Biochemist: The target is a helix-turn-helix transcriptional regulator from Mycobacteriales, possibly just one domain. Its site is mostly loops, flanked by helices, and the binder is an antibody Fv.

Target: MIVYLSRGEIAERLGLSLDTVKSYDKLGYLPEPDAQIGRNKGWLPATIDAWNADRPGRGARTDLRES

Starting antibody: VH: EVQLQQSGAELVKPGASVKISCKASGYTFTVFGMNWVKQSRGKSLEWIGYILPKSDKTNYNQRFKGKATLTVDKSSSTAYIQLNSLTSEDSAVYYCARGVGVRAPRMDYWGQGTSVTVSS VL: DIVMTQTTSSLSASLGDRVTISCRASQDIDDFLNWYQQKPDGTVKLLLYYADNLNSGVPSRFSGSGSGTDYSLTISNLEPEDIATYYCQQFKSSPTTFGGGTKLEIK

A model of the two together, with the target as the first chain:
Amino acid sequence: MIVYLSRGEIAERLGLSLDTVKSYDKLGYLPEPDAQIGRNKGWLPATIDAWNADRPGRGARTDLRES
Amino acid sequence: EVQLQQSGAELVKPGASVKISCKASGYTFTVFGMNWVKQSRGKSLEWIGYILPKSDKTNYNQRFKGKATLTVDKSSSTAYIQLNSLTSEDSAVYYCARGVGVRAPRMDYWGQGTSVTVSS
Amino acid sequence: DIVMTQTTSSLSASLGDRVTISCRASQDIDDFLNWYQQKPDGTVKLLLYYADNLNSGVPSRFSGSGSGTDYSLTISNLEPEDIATYYCQQFKSSPTTFGGGTKLEIK
């Protein structure tokens, strides 16, 4: 069974608020989804982990995080 | 470290085609988009388009449709731009630049640039 | 297309000075604006994204401000490595477009 992350699950995984991840999605900042059912997007954990490790502002993330 | 290494300078005749490579290293190639940007001598930067390596989806500046073709080779983490039917107006430095996210507007790492000179 | 105008094409300043580089958009871009530095050797790097957010590794002497159609890049305490051309970029609508650049020289 292949498990995809929702935006809420991305937030949980990365230690970000859901509002931050929603903002990233709106701005086109997230990587391409790995799956989509209707309007619901899904990302493989590996996709998110690779994106997070390699994107600008990784680490403490104070430049993009609200508290 | 993220690096984008572009192929060397090109001197070509009018009417020919050229293909420039941009080899990416230091990050997961399929997670970020790749932009191409043209800079003519003494002029500003002009966005050509981007390609999303995972899906091969492209988005072109309308001014470059028919002139430029963007492709990737995922197995070698290399992006390409092919320029067709070259004229002197195509003489420029061409940059690849990594784009963050699906809209790829934020170009956080750039290649060193490839000079293309079209001479009769 | 959204036209980005950098009225000052070149600017000369002294080490330690504070300089401001302006960028105007032909329509409201809602802070969808990035700033880039191009060194004389052609090397390009991202300085600021979304008008006022500092890219990782960029010195804090760089800052951004503005809203709507009028944006600025401020460099405080100029250093020799700041010799470059600075470009703004809007990404509110496709195609993304750049300003004409402002070349900064240090006396």

Structural biologist: All structures here are computed, and every verdict on binding comes from those models rather than from measurement. Numbering runs sequentially along each chain. Antibody residues are marked heavy or light; unmarked residues are the target's.

Biochemist: Heavy R106, in CDR-H3, lies against Y29 and hydrogen-bonds to it. Is heavy R106L an improvement?

Structural biologist: Yes, a predicted improvement, so it becomes the parent. Leucine gives up the hydrogen bond but contacts both Y29 and P56, and light Y49 also reaches P56. A nonpolar side chain probably suits these rings better than a charged one.

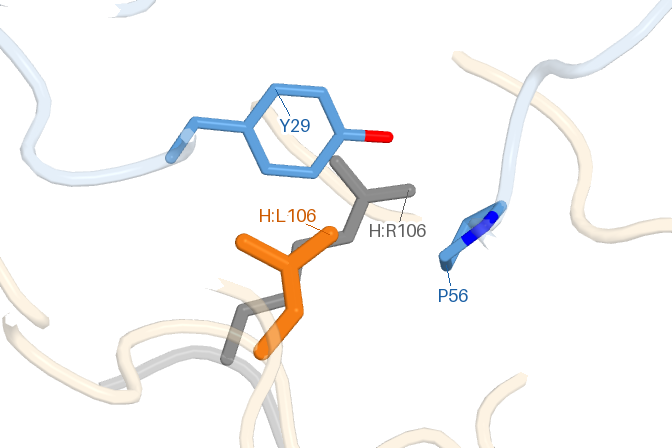
Heavy R106L beside Y29 and P56, with the old side chain gray, the new one orange and target residues blue. In every panel, a dashed line is a polar contact in that particular model; the text follows the consensus of the predictions, so the two can differ.

Biochemist: Light F32, in CDR-L1, rests on L27. Does binding get better or worse with light F32K?

Structural biologist: Better, the models suggest, and we keep it. Lysine still meets L27, while light Y49 and light N53 gain contacts with D63. Positive charge may suit the target's acidic tail, though the lysine shows no salt bridge in this model.

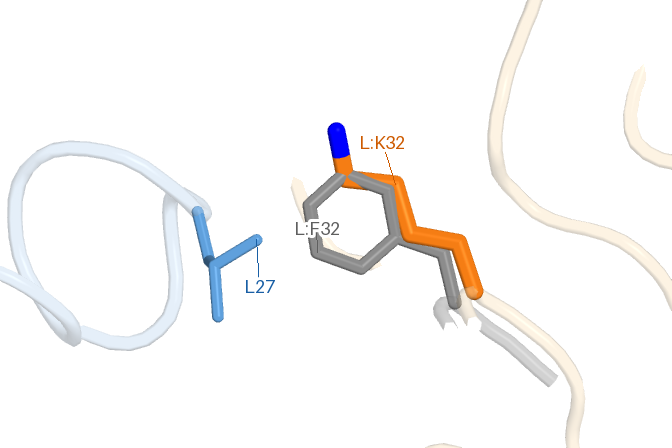
Light F32K beside L27.

Biochemist: Heavy F32, in CDR-H1, touches W51. Heavy V102, in CDR-H3, touches G28 and E32 and forms backbone hydrogen bonds with G28 and L30. Is heavy F32H + heavy V102S worth it?

Structural biologist: Probably, yes. A gain is predicted, making this the parent. Histidine stays on W51, and serine keeps the backbone pairing while adding a hydrogen bond to the L30 backbone. Light K32 now forms a salt bridge with E66, although light D30 sits near that same negative charge. The extra polar bonds may help, but neither mutation can be credited alone.

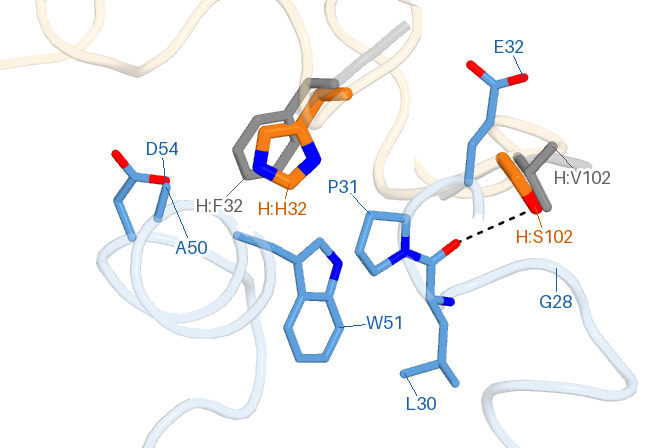
Heavy F32H + heavy V102S with G28, L30, E32 and W51.

Biochemist: Heavy R103 lies along L27 and G28 and bonds to the K26 and G28 backbones. Light F91 just grazes L27. Does binding rise with heavy R103G + light F91T?

Structural biologist: No, the prediction stays about flat, so the parent stands. Glycine retains only the backbone bond to G28, and threonine makes no lasting contact. That backbone bond may matter more than either original side chain.

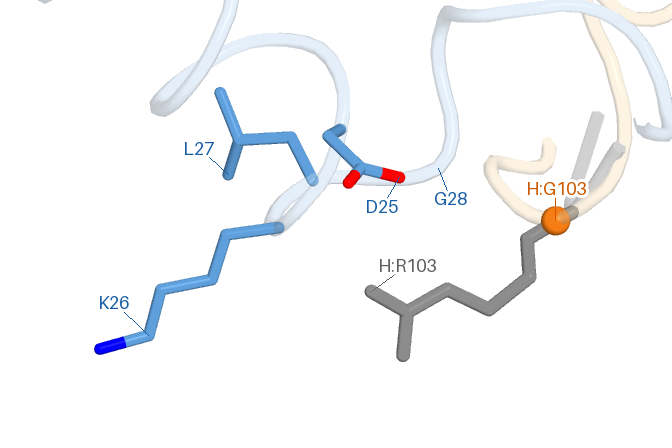
Heavy R103G with K26, L27 and G28.

Biochemist: Heavy V100 sits against P56. Does heavy V100T improve on the parent?

Structural biologist: No, it's a large predicted step backward. Threonine touches Y29 and P56, but the light K32 bridge to E66 disappears. Since its shape resembles valine's, the likely cost is a hydroxyl in a nonpolar spot.

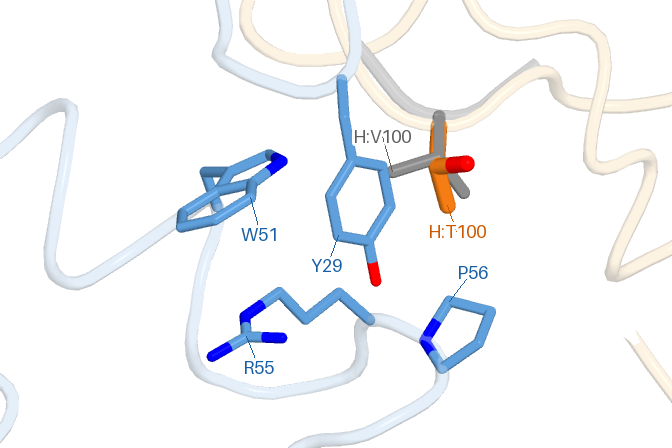
Heavy V100T with Y29, W51 and P56.

Biochemist: Heavy S102 bonds to the G28 and L30 backbones. Light Y50, in CDR-L2, contacts L27, L64 and R65 and bonds to the R65 backbone. Better or worse with heavy S102H + light Y50T?

Structural biologist: Worse, by the prediction. Histidine preserves the backbone pairing but loses serine's extra bond. Threonine bonds to Y29 instead of holding the tail, and salt bridges to R65 and E66 go. Either mutation could be responsible.

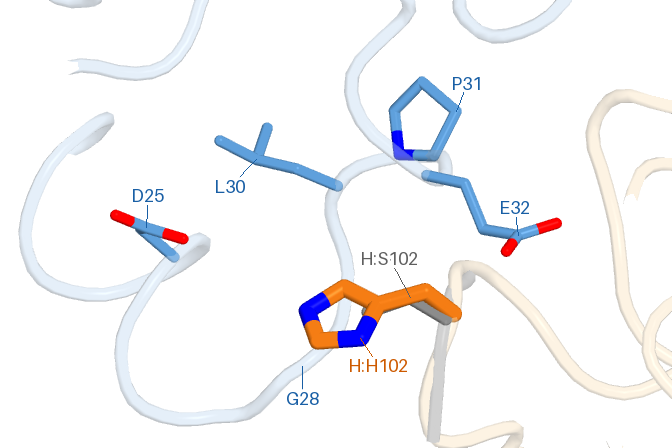
Heavy S102H with G28, L30, P31 and E32.

Biochemist: Back to heavy V100, on P56. Is heavy V100L worth making?

Structural biologist: Probably not; binding is predicted to fall sharply. Leucine still reaches P56, but heavy L106 loses Y29 and heavy T28 loses A50, despite some new contacts with D54. Together with the threonine result, this suggests the position needs both valine's compact shape and its nonpolar character.

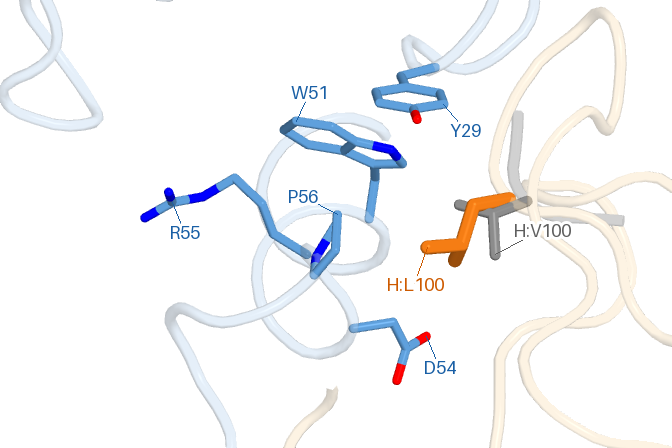
Heavy V100L with Y29, D54 and P56.

Biochemist: Heavy G101 lightly brushes W51 and the stretch from G28 to P31. Does binding rise after heavy G101S?

Structural biologist: No, predicted binding drops steeply, and the antibody has no reliable placement on the target. There may be no room for a side chain, or the loop may need a backbone shape that glycine favors.

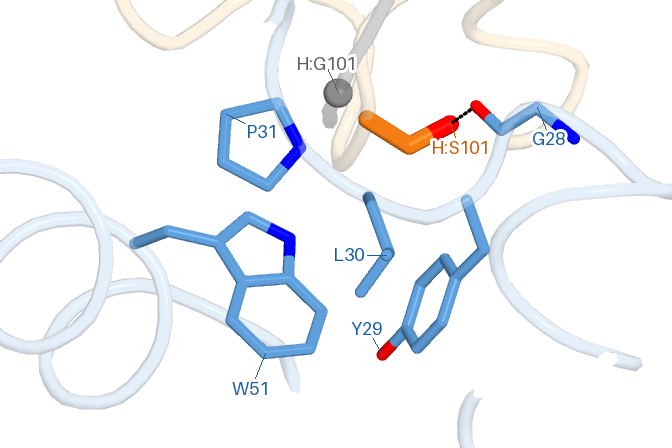
Heavy G101S with G28 through P31 and W51.

Biochemist: Light Y49, a framework residue, contacts P56, D63 and L64 and hydrogen-bonds to D63 and the G57 backbone. Is light Y49L an improvement?

Structural biologist: No, a step backward in the models. Leucine keeps only P56, and light Y50 loses L64. It presumably lacks the reach and the hydroxyl to link that loop with the tail.

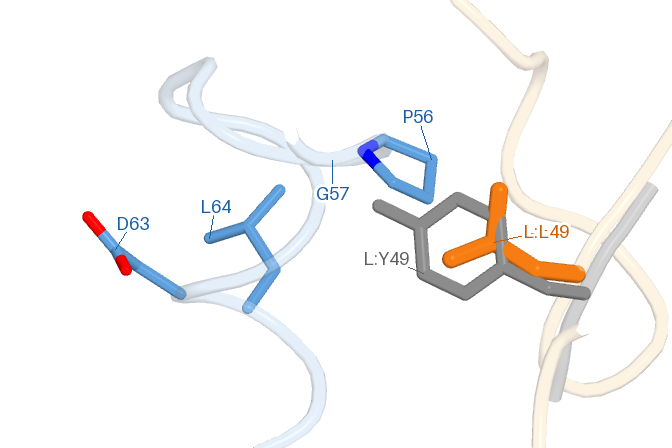
Light Y49L with P56, G57, D63 and L64.

Biochemist: Take light Y49 again, along with light D52, which forms a salt bridge with R65. Better or worse with light Y49N + light D52R?

Structural biologist: Much worse, most likely. Asparagine only skims G57, arginine finds no stable partner, and light D31 also loses its bridge to R65. Removing the ring and putting a positive charge near R65 could both hurt, and this variant can't separate them.

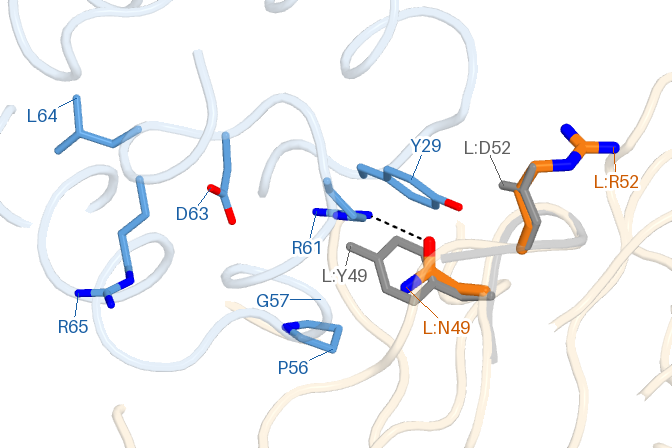
Light Y49N + light D52R with P56, G57, D63, L64 and R65.

Biochemist: Heavy R103 runs along K26 to G28, and light Y50 spans L27, L64 and R65. Is heavy R103W + light Y50Q worthwhile?

Structural biologist: Probably not; a large loss is predicted. Tryptophan keeps just the G28 backbone bond, and glutamine hardly reaches L27. Both variants replacing light Y50 fare poorly, which hints that its ring matters, but each carries another mutation.

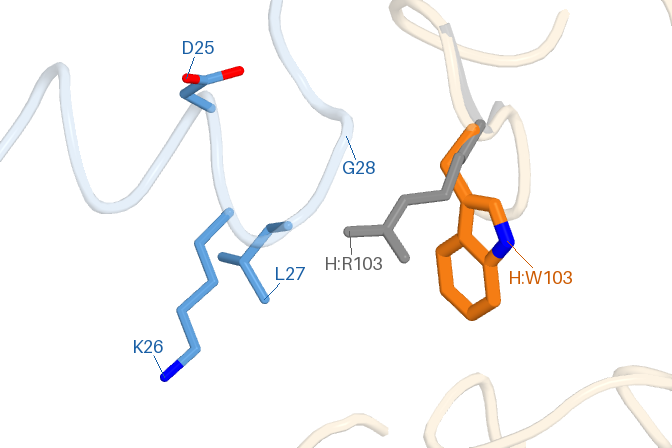
Heavy R103W with K26, L27 and G28.

Biochemist: Heavy K54, in CDR-H2, lies against E32 and forms a salt bridge with D34. Does binding rise with heavy K54Y?

Structural biologist: No, it is predicted to fall a long way, and the models settle on no dependable arrangement. This acidic patch probably needs the positive charge, and may also resist a bulky ring.

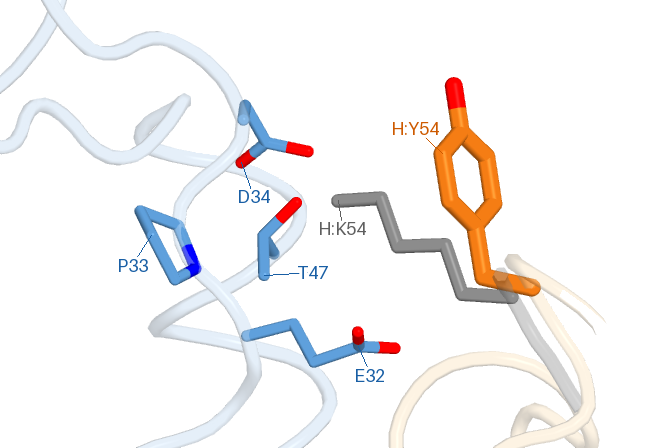
Heavy K54Y overlaid on the parent's pose, with E32, P33 and D34.

Biochemist: Heavy V31, in CDR-H1, nestles against T47, A50 and W51. Is heavy V31S an improvement?

Structural biologist: No, a major predicted setback. Serine makes only glancing contact with P31 and W51, and neighboring heavy H32 loses W51. It seems too small and polar to cover this helix face.

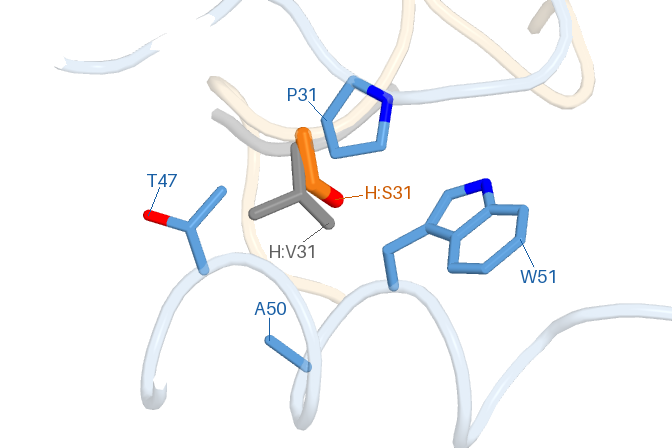
Heavy V31S with P31, T47, A50 and W51.

Biochemist: Return to heavy G101, close to W51 and the G28 loop. Better or worse with heavy G101D?

Structural biologist: Far worse, most likely, again without a trustworthy model of the complex. Since uncharged serine does badly too, having a side chain here may be the problem, whatever its charge.

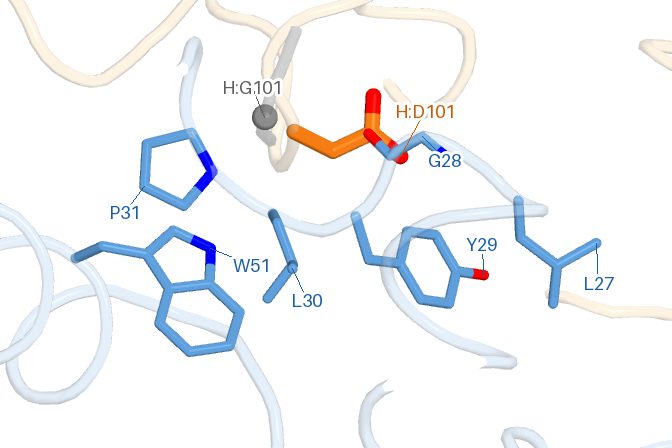
Heavy G101D with L27 through P31 and W51.

Biochemist: Light Y49 links P56 and G57 with D63 and L64. Is light Y49S worth it?

Structural biologist: Probably not; expect a steep decline. Serine holds no consistent contact, and light N53 no longer rests against D63. A hydroxyl without the ring apparently falls short, while leucine's milder loss may reflect its remaining hold on P56.

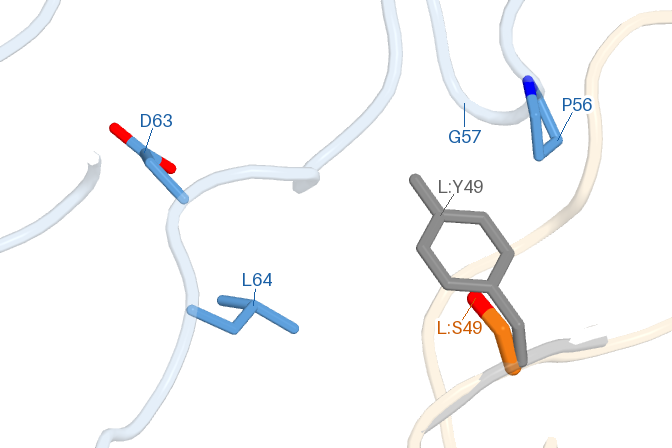
Light Y49S with P56, G57, D63 and L64.

Biochemist: Which design comes out best?

Structural biologist: The one carrying heavy F32H + heavy V102S + heavy R106L + light F32K. Its predicted binding is far better than the starting antibody's, and its interface is modelled with confidence.

Final antibody: VH: EVQLQQSGAELVKPGASVKISCKASGYTFTVHGMNWVKQSRGKSLEWIGYILPKSDKTNYNQRFKGKATLTVDKSSSTAYIQLNSLTSEDSAVYYCARGVGSRAPLMDYWGQGTSVTVSS VL: DIVMTQTTSSLSASLGDRVTISCRASQDIDDKLNWYQQKPDGTVKLLLYYADNLNSGVPSRFSGSGSGTDYSLTISNLEPEDIATYYCQQFKSSPTTFGGGTKLEIK

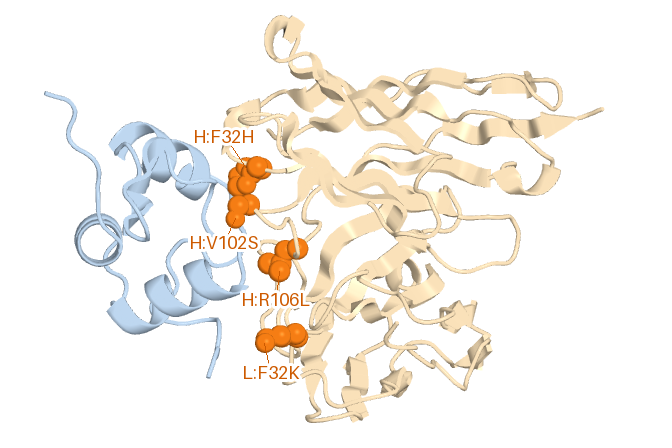
The whole final complex, with the target pale blue, the antibody pale orange and side chains that differ from the start as orange spheres.

Biochemist: So what does this target want from a binder?

Structural biologist: The predictions favor compact nonpolar side chains against Y29, P56 and the W51 helix: heavy V100, heavy L106 and heavy V31. They favor glycine at heavy 101, with heavy S102 and heavy R103 pairing their backbones with the G28 to L30 loop. Light Y49, and probably light Y50, should stay tyrosine to hold the tail.

Around the edges, the models favor complementary charges: heavy K54 by D34, light K32 by E66 and, less certainly, light D31 and light D52 by R65. They argue against adding a side chain at heavy 101, making heavy V100 larger or polar, putting a small polar residue at heavy 31, shrinking light Y49 or trading heavy K54's charge for a ring.